# A helical minibinder against the flagellar assembly factor FliW

## The starting design

The starting design was a 63-residue minibinder that laid two helices against the flagellar assembly factor FliW from a Myxococcales bacterium. All structures and outcomes below were computed, and no binding measurement supports them.

Target sequence: MGGSRSETKDSEMKIESARFGTIELEATELIYFPAGVIGFPEETAFALIRHGDSPCIGWLQSVKTPEIAFPVVSVHGLGVEYPDVPLETALEMANLGDIGDEIAVMAMLSAQRGQPATVNLMAPIIVNVTTRRAMQMHLEGTRYSTRELFVLPRETTANDPTMAMDKNAPVQASTVAAE

Starting binder sequence: MTEEERRELRAEFYEANREAYEDLLDYFEEQAGDDEELREFLEEVLEAQFNAAFIQYLRELER

Backbone model:
């Protein structure tokens, strides 16, 4: 019978990042986007890595593509409120979890020609914290802006579920694993 | 694609987008003001966006 070691390398894995070097993590720590993210349908698995000691800024590092890491900010850290029920319903309808599961909501930062950095609040990233499955949805016909001016968040609330998902602090090869 | 070809394509992609990239750096510098931590973060945001755009460019070439 094939050895468990050879067939079931535990969920431990290494991913490569142009930003962070080699990252060691468990596959159970990944966040899965079955439909990818807008513009990148091929990117279906990410590690959420905190930006330094920030309470609400992080990076969605692609498992597949070392050069891809999307800067994200917790919408709680921005002081933005989305009603939870529509977002939970969207996740359930997409078969990414159940109503009542805890969710985390993030927004991507982007830079555009001729403008300072902005946050896209019309296309939030919604993660079911329990299942670690996620989607990016587009909120058409709402008051949210695709180009909200980014202001550095000062603090986050104690109940920010995004921070509960960041268990895999990045190991920068040059600062931690060097030597 | 070879590593050398990828490097050459990246340089060409940067050159084609140089003005937009440098304009964004100027806006980020102004947005950050005296906050070096914010400035460094915004420069990282720009680099990450450029890398993602380059990957999309490569994928379009391979189609």
């Amino acid at each position: 019978m094939g050895g468990s070691r050879s067939e079931t390398k535990d969920s431990e894995m290494k991913i490569e990042s142009a930003r962070f070097g080699t990252i060691e993590l468990e596959a159970t720590e990944l966040i899965y986007f079955p439909a990818g993210v807008i513009g990148f349908p091929e990117e279906t698995a990410f590690a959420l890595i905190r930006h330094g000691d920030s309470p609400c800024i992080g990076w969605l590092q692609s498992v597949k593509t070392p050069e891809i890491a999307f800067p994200v900010v917790s919408v709680h850290g921005l002081g933005v409120e989305y009603p939870d029920v529509p977002l939970e319903t969207a996740l359930e309808m997409a078969n990414l979890g159940d109503i009542g599961d805890e969710i985390a909501v993030m927004a991507m930062l982007s830079a555009q020609r001729g403008q300072p950095a902005t946050v896209n609040l019309m296309a939030p990233i919604i993660v079911n914290v329990t299942t670690r499955r996620a989607m990016q949805m587009h909120l058409e016909g709402t008051r949210y802006s695709t180009r909200e001016l980014f202001v550095l968040p000062r603090e986050t609330t104690a109940n920010d579920p995004t921070m509960a998902m960041d268990k895999n602090a990045p190991v920068q090869a040059s600062t931690v694993a060097a030597e | 694609m070879t590593e050398e070809e990828r490097r050459e394509l990246r340089a060409e992609f940067y050159e084609a987008n140089r003005e937009a990239y440098e304009d964004l750096l100027d806006y980020f510098e102004e947005q950050a003001g005296d906050d070096e931590e914010l400035r460094e973060f915004l420069e990282e945001v720009l680099e990450a966006q450029f890398n993602a755009a380059f990957i999309q460019y490569l994928r379009e070439l391979e189609r």

Binder helix 1 rested Leu24, Tyr27, Phe28 and Gln31 against the target segment from Ala111 to Ala117. In helix 2, Phe41 and Val45 covered a largely hydrophobic strand surface around target Leu109, and Glu44 formed a salt bridge with target Arg19. Farther along, binder Ala52 and Gln56 met target Phe40, while Ile55 lay against target Thr65, Glu67 and Ile68.

Each mutant was built from and compared with the current lead, initially the starting design. Replacements always refer to the binder and came in pairs, so their individual effects could only be inferred.

## The Arg19 site and the Ala111–Ala117 segment of FliW

The mutant carrying p.Glu44Leu and p.Ile55Val ranked level with the starting design, which stayed the lead. Leu44 gave up the salt bridge to target Arg19 but kept the backbone hydrogen bond to it and the contact with target Trp59. Binder Glu47 took up a salt bridge with Arg19, possibly compensating. The shorter Val55 still reached target Thr65 and Ile68, though not Glu67.

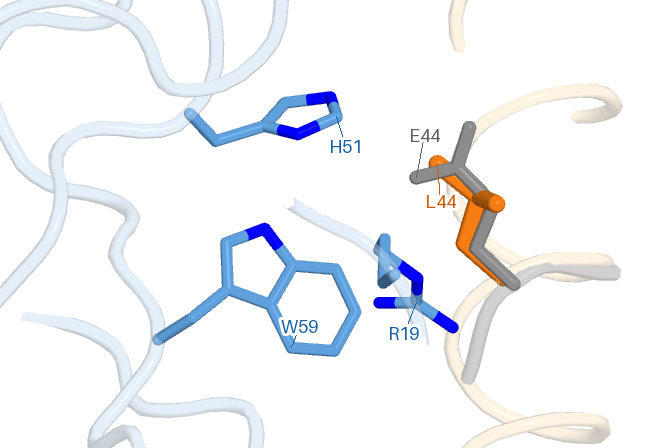
Close-up of p.Glu44Leu near target Arg19, His51 and Trp59, with the old side chain gray, the new one orange and target residues blue. Dashes in these pictures mark polar contacts in a single prediction; the text goes by what most predictions agree on, which may be fewer bonds.

Combining p.Leu24Trp with p.Ile55Lys was predicted to impair binding severely. The complex could not be modelled reliably, leaving no new contacts to interpret. Tryptophan may have been too bulky for the space beside target Ala111 to Arg113, or lysine poorly suited to packing against target Ile68.

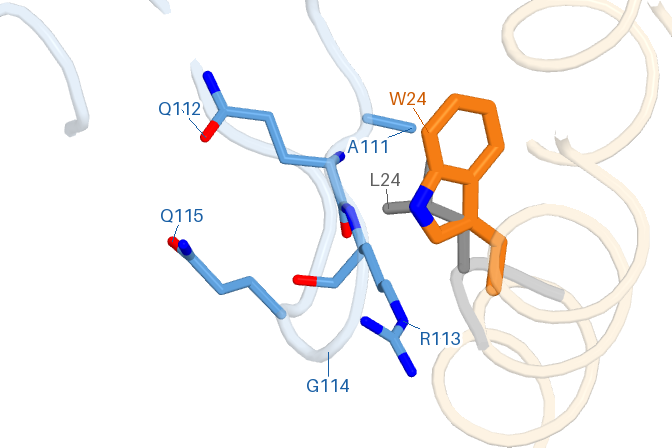
The p.Leu24Trp replacement beside target residues Ala111 to Gln115.

With p.Phe28Leu and p.Glu44Asp, the design ranked higher and became the current lead. Leu28 held on to target Ala111 and Pro116 but no longer reached Ala117. Asp44 preserved the glutamate's interactions, including the salt bridge to target Arg19, with a shorter side chain. Binder Asp23 and Tyr27 also gained contacts with target Arg113, so the smaller residue at 28 may have let helix 1 settle differently.

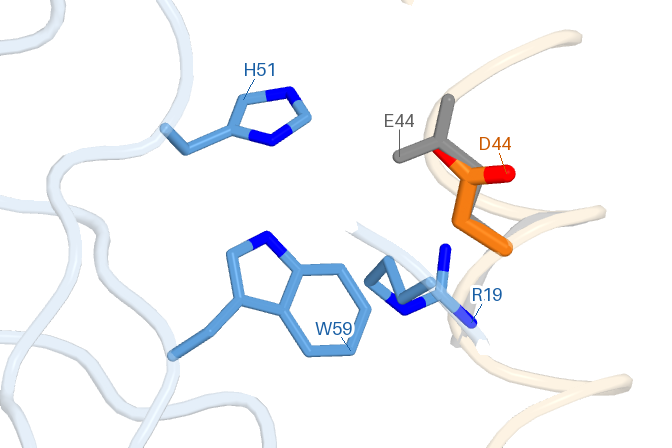
The p.Glu44Asp replacement with target Arg19, His51 and Trp59.

The pair p.Leu24Asn and p.Gln49Phe left the ranking essentially unchanged and was not kept. Asn24 traded contact with target Gln112 for a hydrogen bond to the backbone of Gly114. Phe49 still touched target Ala111 but could not supply the glutamine's hydrogen bond to its backbone. The gain and loss may have offset each other.

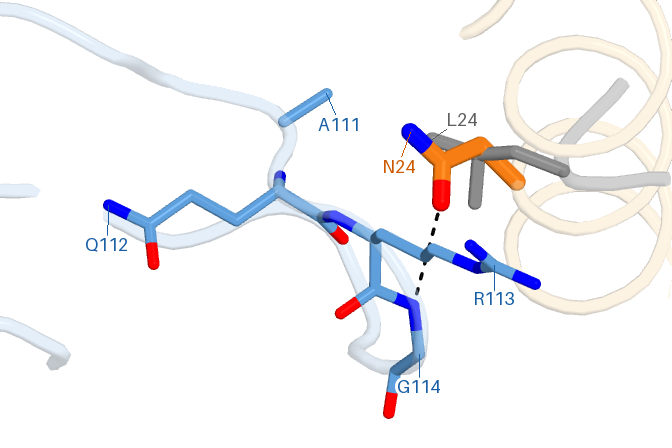
The p.Leu24Asn replacement beside target residues Ala111 to Gly114.

A mutant with p.Leu24Phe and p.Gln31Asn ranked lower. Asn31 remained against target Pro116, but Phe24 made no lasting contact where leucine had met target Gln112 and Arg113. The hydrogen bonds from binder Asp23 and Tyr27 to this loop also disappeared. Together with the tryptophan mutant, this suggested that aromatic rings fitted poorly at 24.

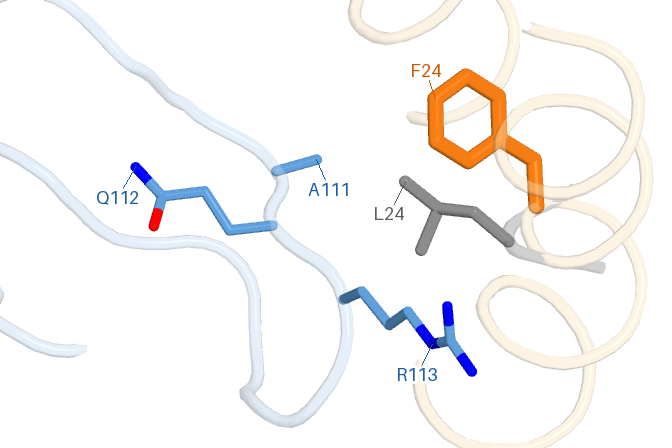
The p.Leu24Phe replacement with target Ala111, Gln112 and Arg113.

Introducing p.Leu28Phe and p.Leu38Arg was predicted to impair binding. The restored phenylalanine touched target Ala111 and Gln112 instead of Ala111 and Pro116, and binder Tyr27 and Gln31 lost Pro116 as well. Arg38 only grazed target Leu152, which leucine had packed against. Either replacement could have loosened this nonpolar cluster.

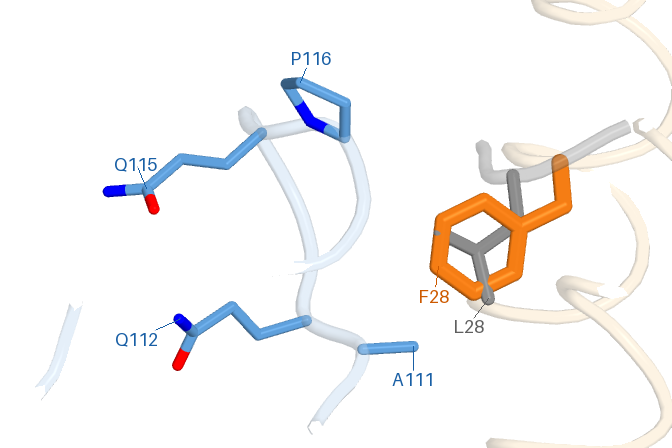
The p.Leu28Phe replacement among target Ala111, Gln112, Gln115 and Pro116.

## The strand surface and its flanking loops

The mutant with p.Arg6Ser and p.Phe41Asn ranked far lower and yielded no dependable binding arrangement. In the current lead, Arg6 had formed a salt bridge with target Glu67, and Phe41 had covered target His51, Ile57, Leu109, Phe150 and Leu152. A small polar residue probably suited that hydrophobic patch badly, although losing the salt bridge may also have mattered.

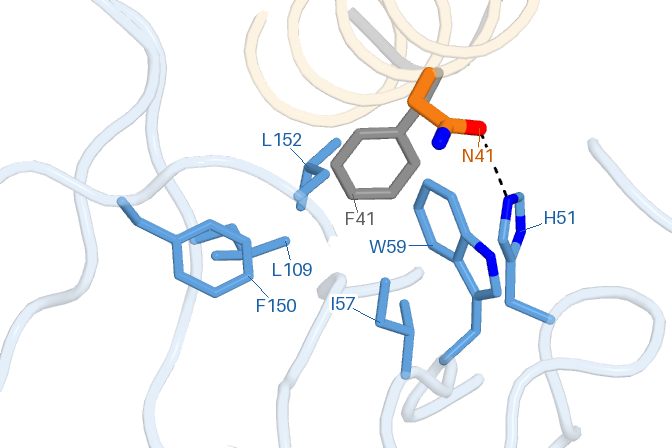
The p.Phe41Asn replacement with target His51, Ile57, Trp59, Leu109, Phe150 and Leu152.

Predicted binding was about the same after p.Leu24Met and p.Ala52Glu, and the lead stood. The flexible Met24 kept leucine's partners and added target Ala111. Glu52 stayed against target Phe40 and extended to Phe70, presumably through its aliphatic portion. These added contacts brought no overall advantage.

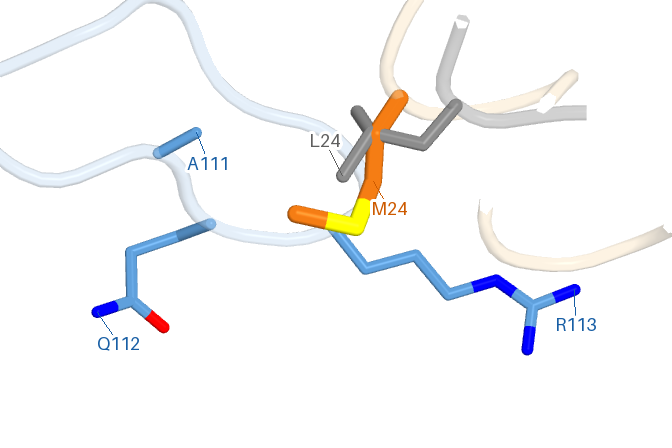
The p.Leu24Met replacement beside target Ala111, Gln112 and Arg113.

Together, p.Ile55Phe and p.Gln56Glu were predicted to impair binding sharply. Phe55 touched target Thr65 and Ile68 but not Glu67, just as the tolerated valine had, so its contacts alone did not explain the drop. Glu56 remained against target Phe40 but lost the hydrogen bond to the backbone of Gly39. The ring's bulk, or a new negative charge near the loop bearing target Glu42 and Glu43, may have been responsible.

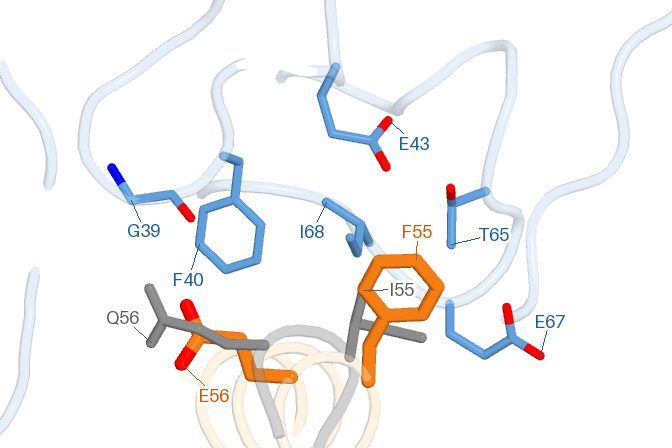
The p.Ile55Phe and p.Gln56Glu replacements with target Gly39, Phe40, Glu43, Thr65, Glu67 and Ile68.

The p.Asp35Glu and p.Glu37Arg mutant ranked alongside the current lead without displacing it. Both original residues, around the start of binder helix 2, had formed salt bridges with target Arg154, and Glu37 had also touched target Leu152. Neither new residue maintained a contact, suggesting that these peripheral interactions contributed little.

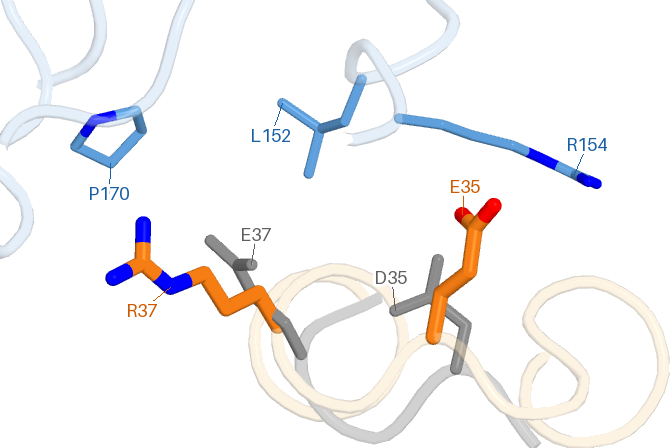
The p.Asp35Glu and p.Glu37Arg replacements near target Leu152, Arg154 and Pro170.

The replacements p.Phe41Leu and p.Asn51Asp were predicted to improve binding, and this mutant became the current lead. Leu41 retained target His51, Ile57 and Leu109 while releasing Phe150 and Leu152, and binder Val45 gained contact with Leu109. A smaller hydrophobic side chain may have let helix 2 seat more closely. Asp51 lay against target Glu67 as asparagine had, and the contacts did not explain why an acid would suit that spot.

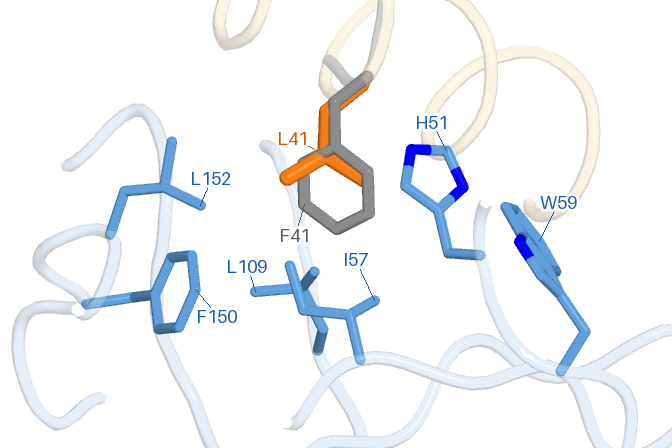
The p.Phe41Leu replacement with target His51, Ile57, Trp59, Leu109, Phe150 and Leu152.

## The polar rim and the face of binder helix 2

A lower rank followed p.Asp23Glu and p.Arg59Asn. Glu23 formed a salt bridge with target Arg113 in place of the earlier backbone hydrogen bond. Arg59 had made a salt bridge with target Glu43 and a hydrogen bond with Thr65, despite lying near the like-charged Lys64. The short, neutral Asn59 kept none of these contacts, which plausibly accounted for the decline.

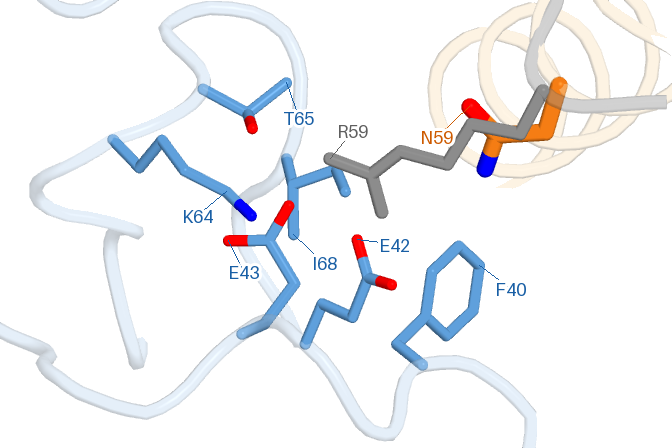
The p.Arg59Asn replacement near target Phe40, Glu42, Glu43, Lys64, Thr65 and Ile68.

The mutant bearing p.Asp44Arg and p.Asp51Lys ranked much lower. Arg44 put a positive charge next to target Arg19, losing both the salt bridge and the backbone hydrogen bond. Lys51 touched target Ala18 and Glu67 without forming a salt bridge. The binder shifted, and helix 1 lost contacts with target Arg113 and Gly114. Since neutral leucine had been tolerated at 44, repulsion was a likelier cause than the missing salt bridge alone.

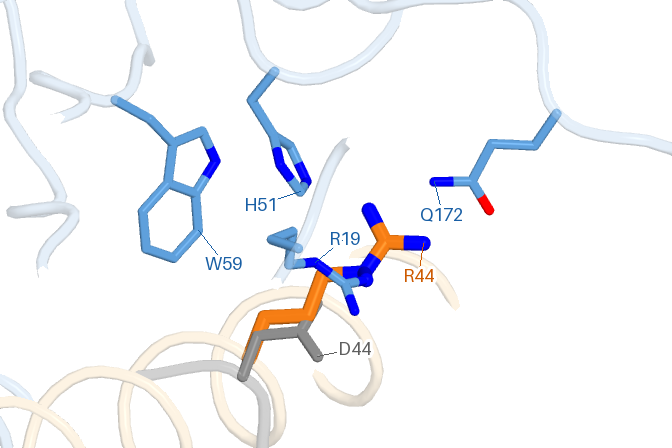
The p.Asp44Arg replacement with target Arg19, His51, Trp59 and Gln172.

For p.Leu41Lys with p.Asp51Ala, the prediction was a large impairment of binding. Ala51 still touched target Glu67. Lys41 kept target Ile57 and reached Leu152 but left His51 and Leu109. As with asparagine at 41, a polar group on this hydrophobic surface was the probable problem, though a cost from removing Asp51 could not be excluded.

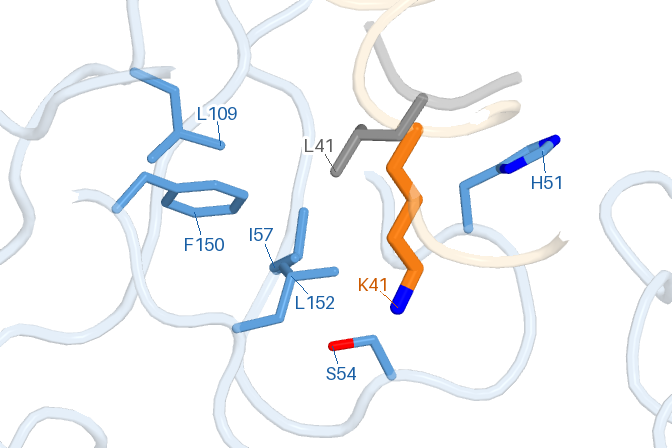
The p.Leu41Lys replacement with target His51, Ser54, Ile57, Leu109, Phe150 and Leu152.

Neither a gain nor a loss in rank was evident with p.Ala52Ser and p.Gln56Asn, so the lead was retained. Both new residues stayed against target Phe40, but Asn56 lacked the hydrogen bond to target Gly39. That bond therefore appeared dispensable, and its loss was unlikely by itself to explain the earlier result with Glu56.

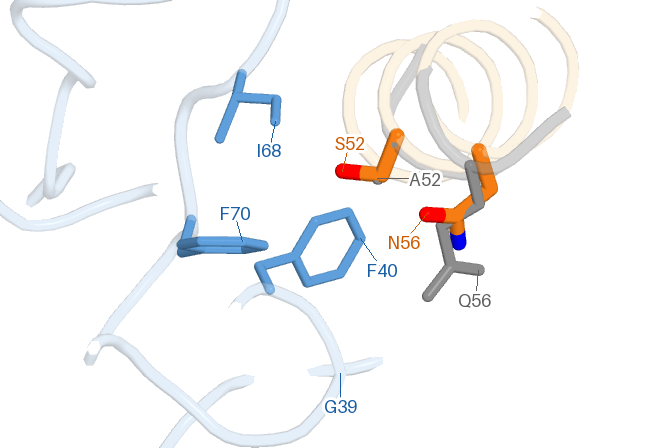
The p.Ala52Ser and p.Gln56Asn replacements beside target Gly39, Phe40, Ile68 and Phe70.

The p.Ala48Lys and p.Ala52Gly mutant ranked far below the current lead and could not be placed on the target with any certainty. The alanines had faced target Trp59 and Phe40, respectively. Lysine may not have fitted against the tryptophan, while glycine removed a side-chain contact and could have destabilized the helix.

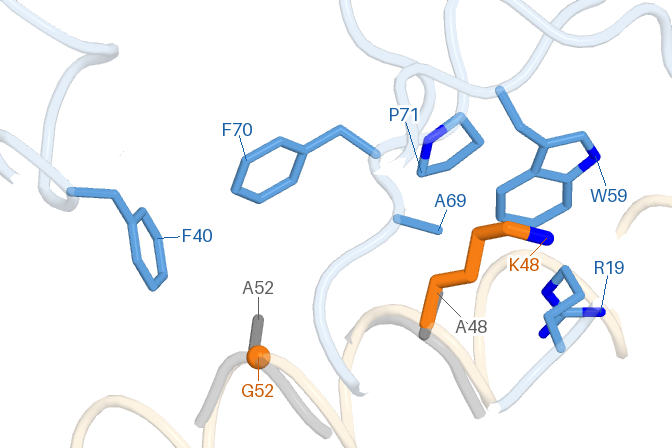
The p.Ala48Lys and p.Ala52Gly mutant laid onto the earlier design's pose, with target Arg19, Phe40, Trp59, Ala69, Phe70 and Pro71.

## The final design and the preferences of FliW

The best design carried p.Phe28Leu, p.Phe41Leu, p.Glu44Asp and p.Asn51Asp. It ranked higher than the starting design, and its interface was predicted with confidence.

Final binder sequence: MTEEERRELRAEFYEANREAYEDLLDYLEEQAGDDEELRELLEDVLEAQFDAAFIQYLRELER

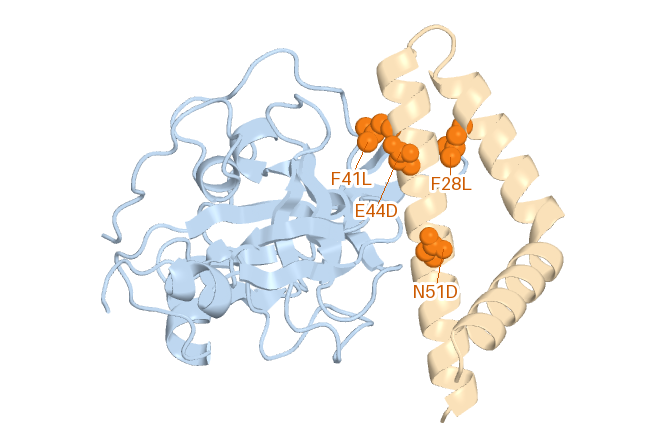
The whole final complex, with the target pale blue, the binder pale orange and the side chains that differ from the start as orange spheres.

The predictions favored moderately sized aliphatic side chains at the main packing sites. These were binder Leu41 over target Ile57 and Leu109, Leu28 against target Ala111 and Pro116, and isoleucine or valine at 55 beside target Ile68. Binder Tyr27 and Val45, never varied, completed the packing, and Ala48 sat against target Trp59. At the rim, the predictions favored an acid at 44 facing target Arg19 and arginine at 59 facing target Glu43. Asp51 was retained without a clear role.

Binder position 24 tolerated leucine, methionine or asparagine, position 52 alanine, serine or glutamate, and position 56 glutamine or asparagine. Subject to the pairing of replacements, the predictions argued against polar or charged residues at 41, a positive charge at 44, aromatic rings at 24 or 55, and lysine at 48, 51 or 55. Arginine at 38, glycine at 52 and glutamate at 56 likewise appeared only in lower-ranked mutants.